Mutating a minibinder against a Bacteroidota LytTR-type domain

The target was an HTH LytTR-type domain-containing protein from Bacteroidota.

Target sequence: MQKEKIYIQSQTGISFLDIKDILYCVAEGNYTKIMMTDNSSYIVSKHLKKIEEQLPAPIFFRCHRSWIINLNHVKEMCRNQKHTLIMNNHEAIKLSVRNIAKFRKTIDLCFNSFKN

Starting binder: SAERFLRRLLRLIRRMLRRKRKKKKGEKEEEMIRALEEMIREARELIRIVREEGAESEEIKQRIMNLLFRVAFSQ

Predicted complex (target, then binder):
């Protein structure tokens, strides 16, 4: 049984968030916005690094210096824009070059070894 | 086929788990081991479903893609 909830102090007080319902976390200045799958959001007066420490890796992945995404809520890799993931809420998130290479390597291992 | 893709993905996950089990264990390494074990269970379940029903369901397609992302970014 992994962590199921985190608590955060937001603009409205203390909230207990179901980790499975967190879509992503994004740095916005000195604050972090936590976006939920139901389109609600929470603003937390903590840096993204501190939020990252509370979230289970590898499900929550720091894909960019300003973004942590929940990999269970990634819809697709955008075929028309390099380095872009599409989340289930249709937002586009840019990946670093290193992370693109990791993804392509995994695809190559699974497809290039695949014989009909 | 989705089954062949999943079997290769499963093989990769097992290799990743074997490497992690050989390394010195800390809290983060143990958390990663648990995550890899969960990925193995999901891959095996998806293989079973795909063999019996195919991969035409949008739910199943999405589960396969999510597994792929988790594996790719856990390396």

All structures and effects on binding were predicted by computer, not measured.

The first mutant combined E53Q, in binder helix 2, with L68V and F69L in helix 3. Glu53 had no steady partner, Leu68 touched target Phe103 and Ile107, and Phe69 lay against target Val74, Leu85 and Phe103. Predicted affinity rose, making this the parent, the design on which further mutations were built. Both smaller side chains kept those contacts, with Val68 adding target Thr106 and Leu69 adding Leu71. Less bulk may have seated the helix better, though no single mutation can be credited.

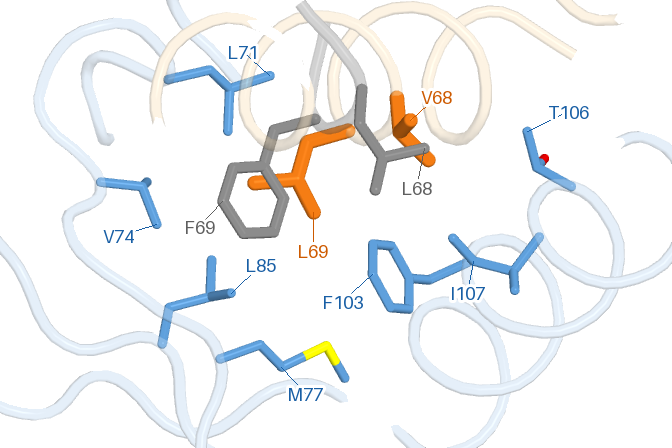
F69L and L68V by target Leu71, Val74, Phe103 and Ile107, with old side chains gray, new ones orange and target residues blue. Here and below, any dashes link polar atoms that lie close in one sampled model; the text follows the consensus of the predictions, so the two can differ.

E31Q, Q62H and Q75V came next. Binder Glu31 grazed target Pro56 and Ala57, Gln62 hydrogen-bonded to Asn88 and the Val74 backbone, and the terminal Gln75 bonded to Thr106. Computed binding went down. The mutant could not be placed reliably, but losing two hydrogen-bonding amides is a plausible cause.

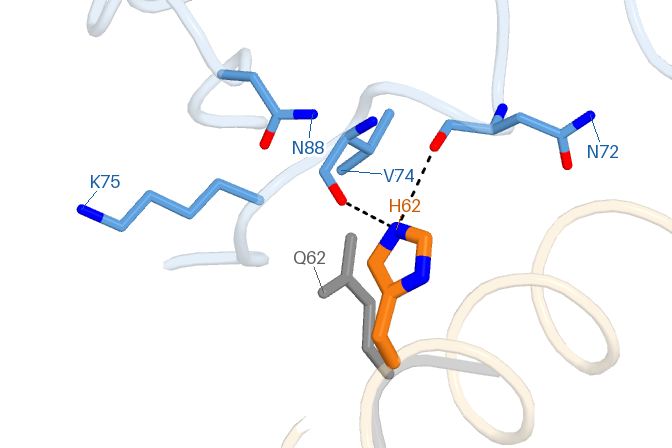
Q62H near target Asn72, Val74, Lys75 and Asn88.

M39L changed a helix 2 methionine resting on target Pro58. It was predicted to be damaging. No trustworthy pose emerged, so it is only a guess that the shorter, branched leucine reached the proline less easily.

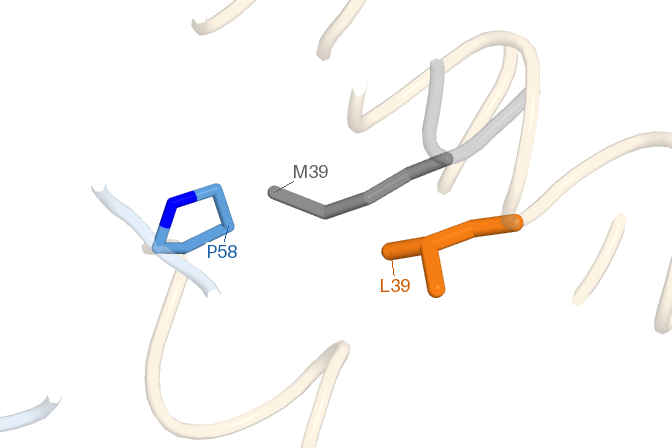
M39L beside target Pro58.

Another mutant carried R4E, V68L and F73L. Binder Arg4 had no stable contact, Val68 touched target Phe103, Thr106 and Ile107, and Phe73 sat among target Phe61, Leu71, Leu95 and Asn99. Predicted affinity fell. Leu68 kept the valine's partners, while Leu73 no longer reached Leu95. An underfilled hydrophobic site could explain this, although the other mutations may have contributed.

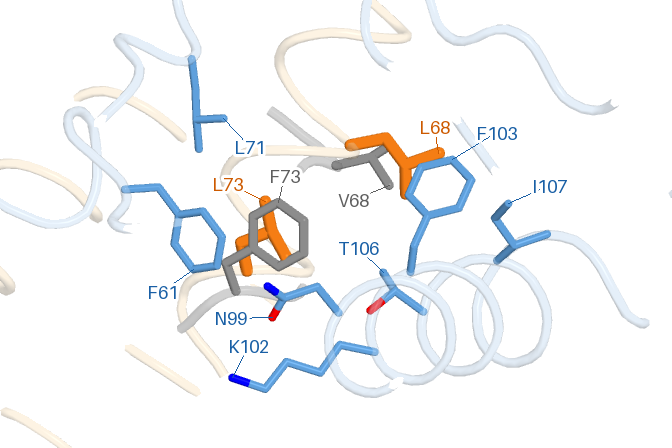
F73L and V68L with target Phe61, Leu71, Phe103 and Ile107.

V68W, L69V and A72S all lay in helix 3, where Val68 and Leu69 shared target Phe103 and Ala72 met target Lys102 and Thr106. Computed binding dropped steeply, with no dependable pose. Tryptophan may have crowded the interface while valine left a gap, but their effects cannot be separated from the serine's.

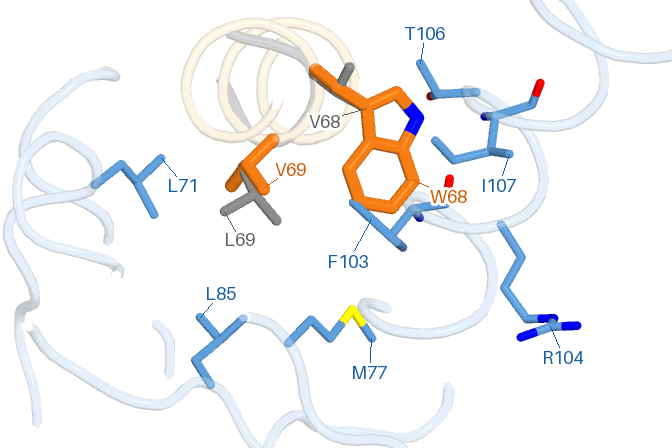
V68W and L69V laid onto the parent's pose, near target Leu71, Leu85, Phe103 and Ile107.

M65L replaced a helix 3 methionine touching target Val74 and Glu76. It was predicted to be advantageous and was carried forward. Leu65 contacted target Glu76 and Phe103, and binder Gln62 picked up Lys75. Leucine, less flexible than methionine, probably fitted more snugly against the phenylalanine ring.

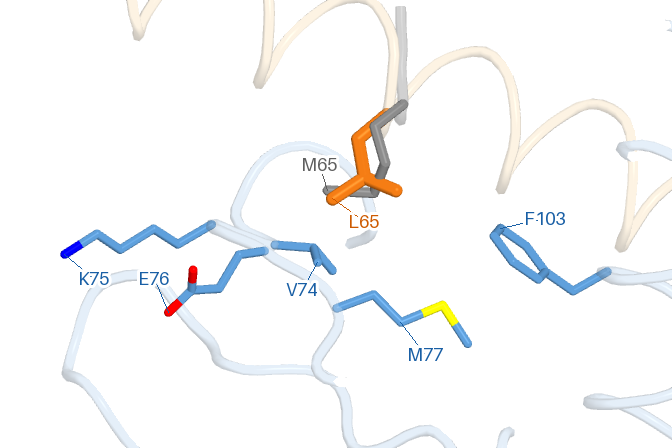
M65L among target Val74, Glu76, Met77 and Phe103.

In helix 1, R8N shortened an arginine that leaned on target Cys110. Computed binding went up, and Asn8 joined the parent. It kept that contact and added a hydrogen bond to the Cys110 backbone. A short amide appears well suited to reaching the main chain here, with little flexibility to lose on binding.

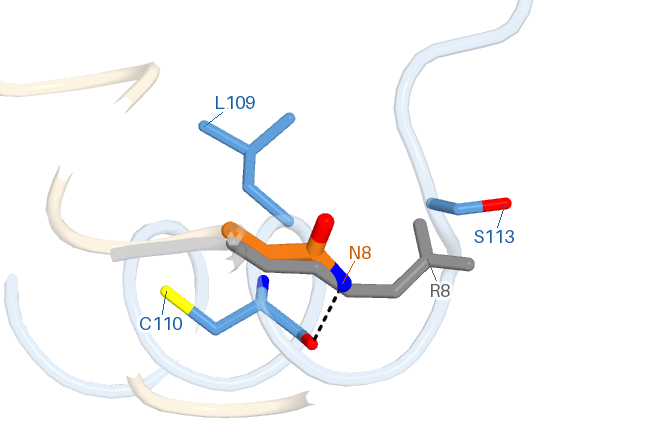
R8N next to target Leu109, Cys110 and Ser113.

N8M, L65M and A72H were then combined. Binder Asn8 bonded to target Cys110, Leu65 touched Glu76 and Phe103, and Ala72 faced Thr106. Predicted affinity fell sharply, and the arrangement of the complex was uncertain. Two favorable residues had been removed, and histidine may also have been too large for the alanine's place.

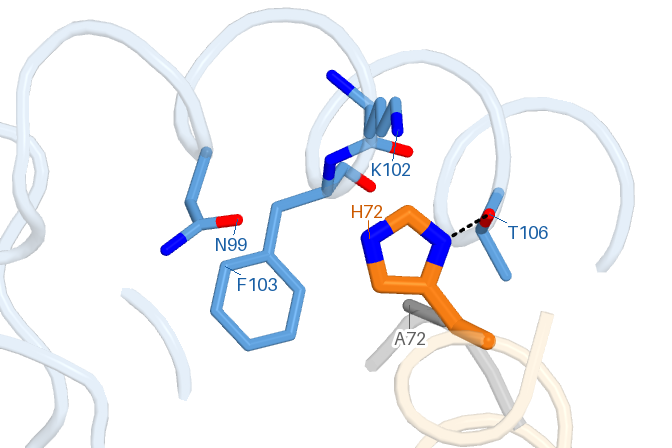
A72H near target Asn99, Lys102, Phe103 and Thr106.

A35L enlarged a helix 2 alanine lying against target Pro58. Computed binding decreased. Leu35 still touched the proline and found no new partner, so the contacts do not explain the loss.

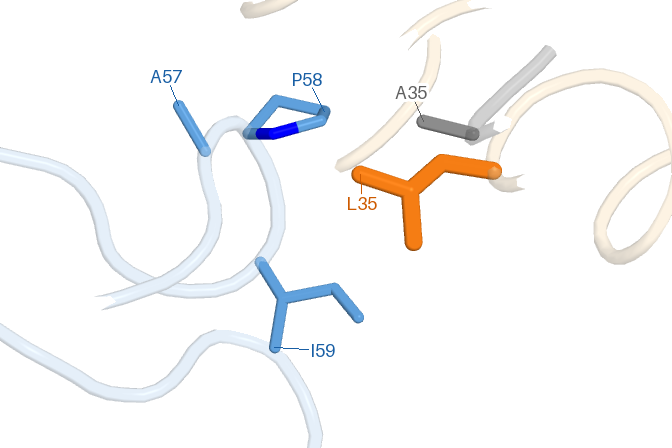
A35L beside target Ala57, Pro58 and Ile59.

The next mutant joined F5Y and L9F in helix 1 with E38K in helix 2. Phe5 contacted target Ile107, Cys110 and Phe111, Leu9 touched Cys110, and Glu38 brushed Ile59. The set was predicted to be severely damaging. Tyr5 retained only Phe111, Phe9 added target Thr106, and Lys38 had no steady partner. Binder Leu12 and Leu65 lost target Leu109 and Phe103, respectively, suggesting that the added bulk shifted the helices.

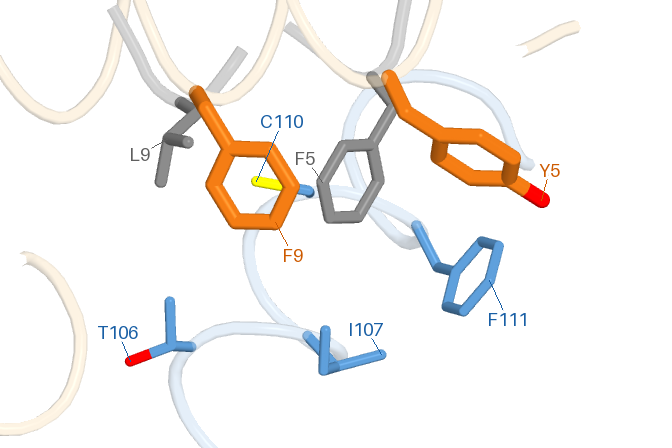
F5Y and L9F with target Thr106, Ile107, Cys110 and Phe111.

F5L alone replaced the same ring, which spanned target Ile107, Cys110 and Phe111. Predicted affinity declined. Leu5 held only Cys110, so hydrophobicity alone seemed insufficient without the reach and flat face of phenylalanine.

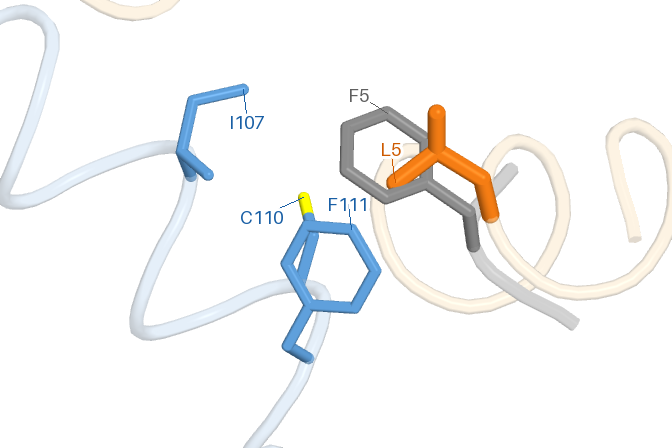
F5L by target Ile107, Cys110 and Phe111.

A72R put a long, charged side chain where binder Ala72 met target Thr106. Computed binding went down heavily, and no reliable pose was found. Helix 3 probably passes too close to the target to accept bulk or polarity here, which would also fit the mutants containing serine and histidine.

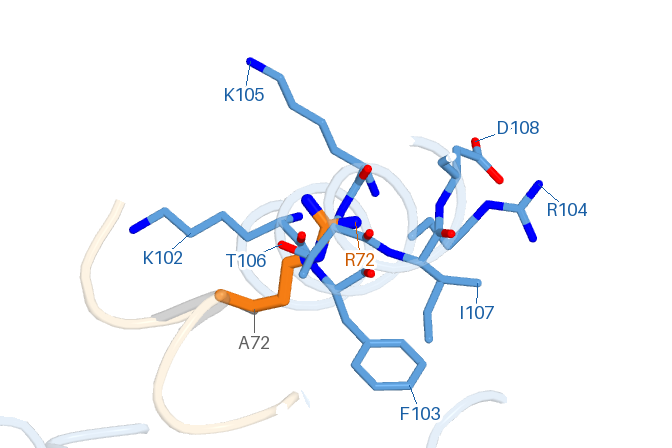
A72R laid onto the parent's pose, near target Lys102, Phe103, Lys105 and Thr106.

R11N altered a helix 1 arginine with no lasting target contact. The mutation was predicted to be tolerated, but the parent was retained. Asn11 found no partner either, as expected for a position outside the interface.

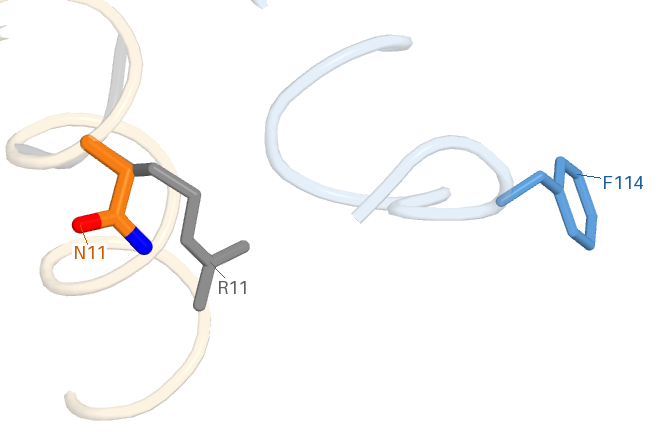
R11N with target Phe114.

N66Q lengthened a helix 3 asparagine that lay against target Asn72 and hydrogen-bonded to its backbone. Predicted affinity rose, and this became the parent. Gln66 bonded to the backbones of both Asn72 and Val74, while binder Gln62 gave up its bond to Val74. The extra methylene apparently let one amide bridge two points on the target's main chain.

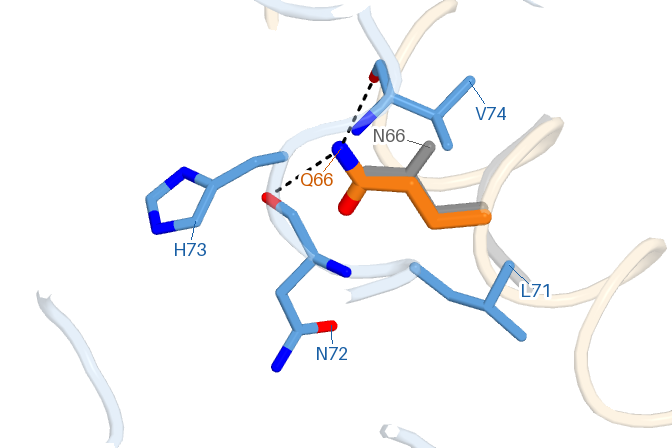
N66Q alongside target Leu71, Asn72, His73 and Val74.

K20V in helix 1, A55G in a loop and E58K in helix 3 changed residues with no steady hold on the target. Computed binding was about level, and none was kept. Lys58 came near the like charge of target Lys75, while binder Gln62 regained its Val74 bond. These effects were presumably small or offsetting.

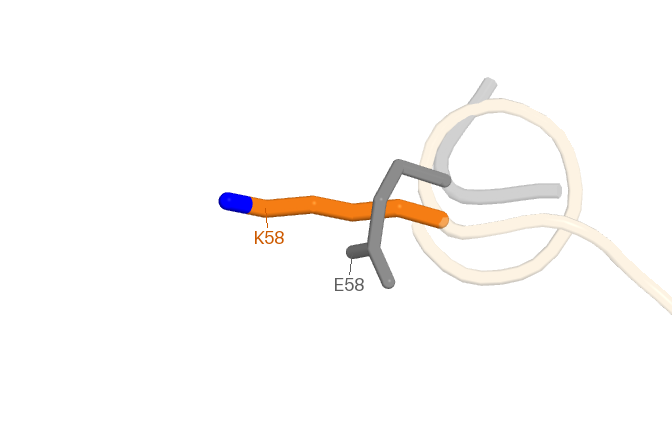
E58K, with no target residue close enough to draw.

L65Y substituted a binder leucine that now touched target Val74, Glu76, Met77 and Phe103. A large fall in predicted affinity followed. Tyr65 lost Val74 but kept the others and hydrogen-bonded to the Met77 backbone. The contacts hardly explain so large a loss, though the ring may have been too big for a site that suited leucine.

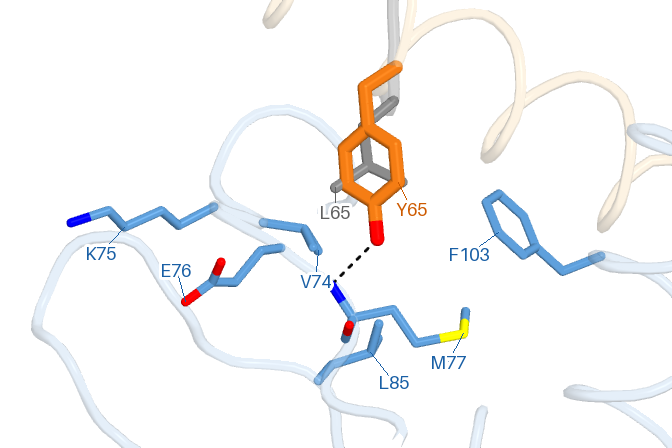
L65Y among target Val74, Glu76, Met77 and Phe103.

A55G and E58K, both at positions without steady contacts, were tried again with S74A, at a helix 3 serine that skimmed target Pro58. The combination was predicted to be neutral and was not adopted. Binder Ala74 and Met32 settled against Pro58 as Ala35 left it, perhaps an even exchange.

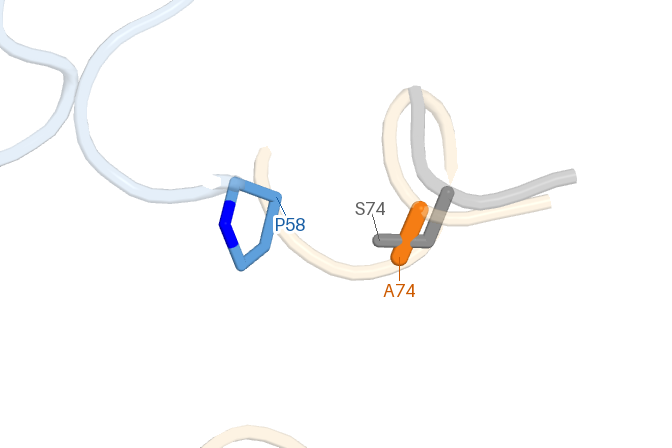
S74A beside target Pro58.

S74M placed a longer side chain at that same glancing contact with target Pro58. Predicted affinity hardly moved, so the parent stood. Met74 rested on the proline and the binder's Gln75 backbone bonded to target Lys102, but Asn8 lost target Ser113 and Phe73 lost Lys102. Extra packing at this edge seemed to offer no net benefit.

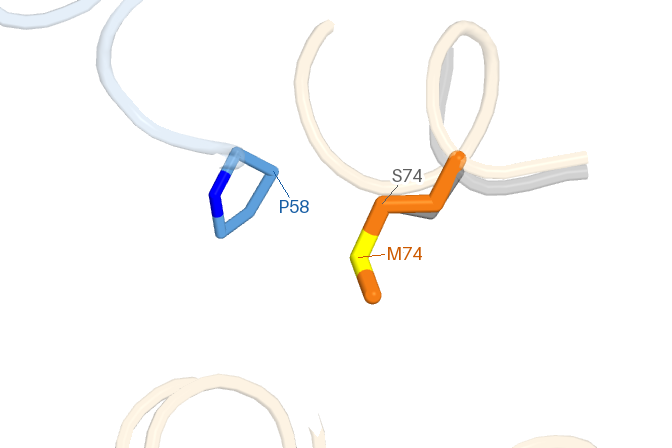
S74M next to target Pro58.

The best design carried R8N, E53Q, M65L, N66Q, L68V and F69L. Its predicted binding was far better than that of the starting binder, and its interface was modelled with confidence.

Final binder: SAERFLRNLLRLIRRMLRRKRKKKKGEKEEEMIRALEEMIREARELIRIVREQGAESEEIKQRILQLVLRVAFSQ

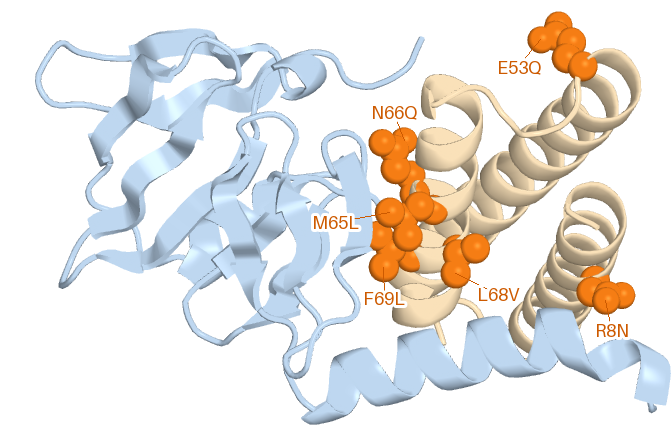
The whole final complex, with the target pale blue, the binder pale orange and side chains that differ from the start as orange spheres.

The predictions favor a binder whose helix 3 lays compact aliphatic side chains, here Leu65, Val68 and Leu69, around target Phe103 and the neighboring Val74, Leu85 and Ile107. They favor phenylalanine on either side: at binder position 5 against target Ile107, Cys110 and Phe111, and, less certainly, at 73 against target Phe61, Leu71 and Leu95. The preferred polar contacts are amides of suitable length to reach the target backbone, Asn8 for Cys110 and Gln66 for Asn72 and Val74. Binder Gln62 and Gln75 also seem worth keeping, though they were only changed together.

Binder Ala35 and Met39 were each preferred to leucine against target Pro58, and position 72 did best as alanine, whereas positions 11, 20, 55, 58 and 74 accepted the changes tried. The predictions argue against tyrosine at 65, leucine at 5 and arginine at 72, and, from combined mutants only, against tyrosine at 5 and aromatic bulk at 9, 68 or 72.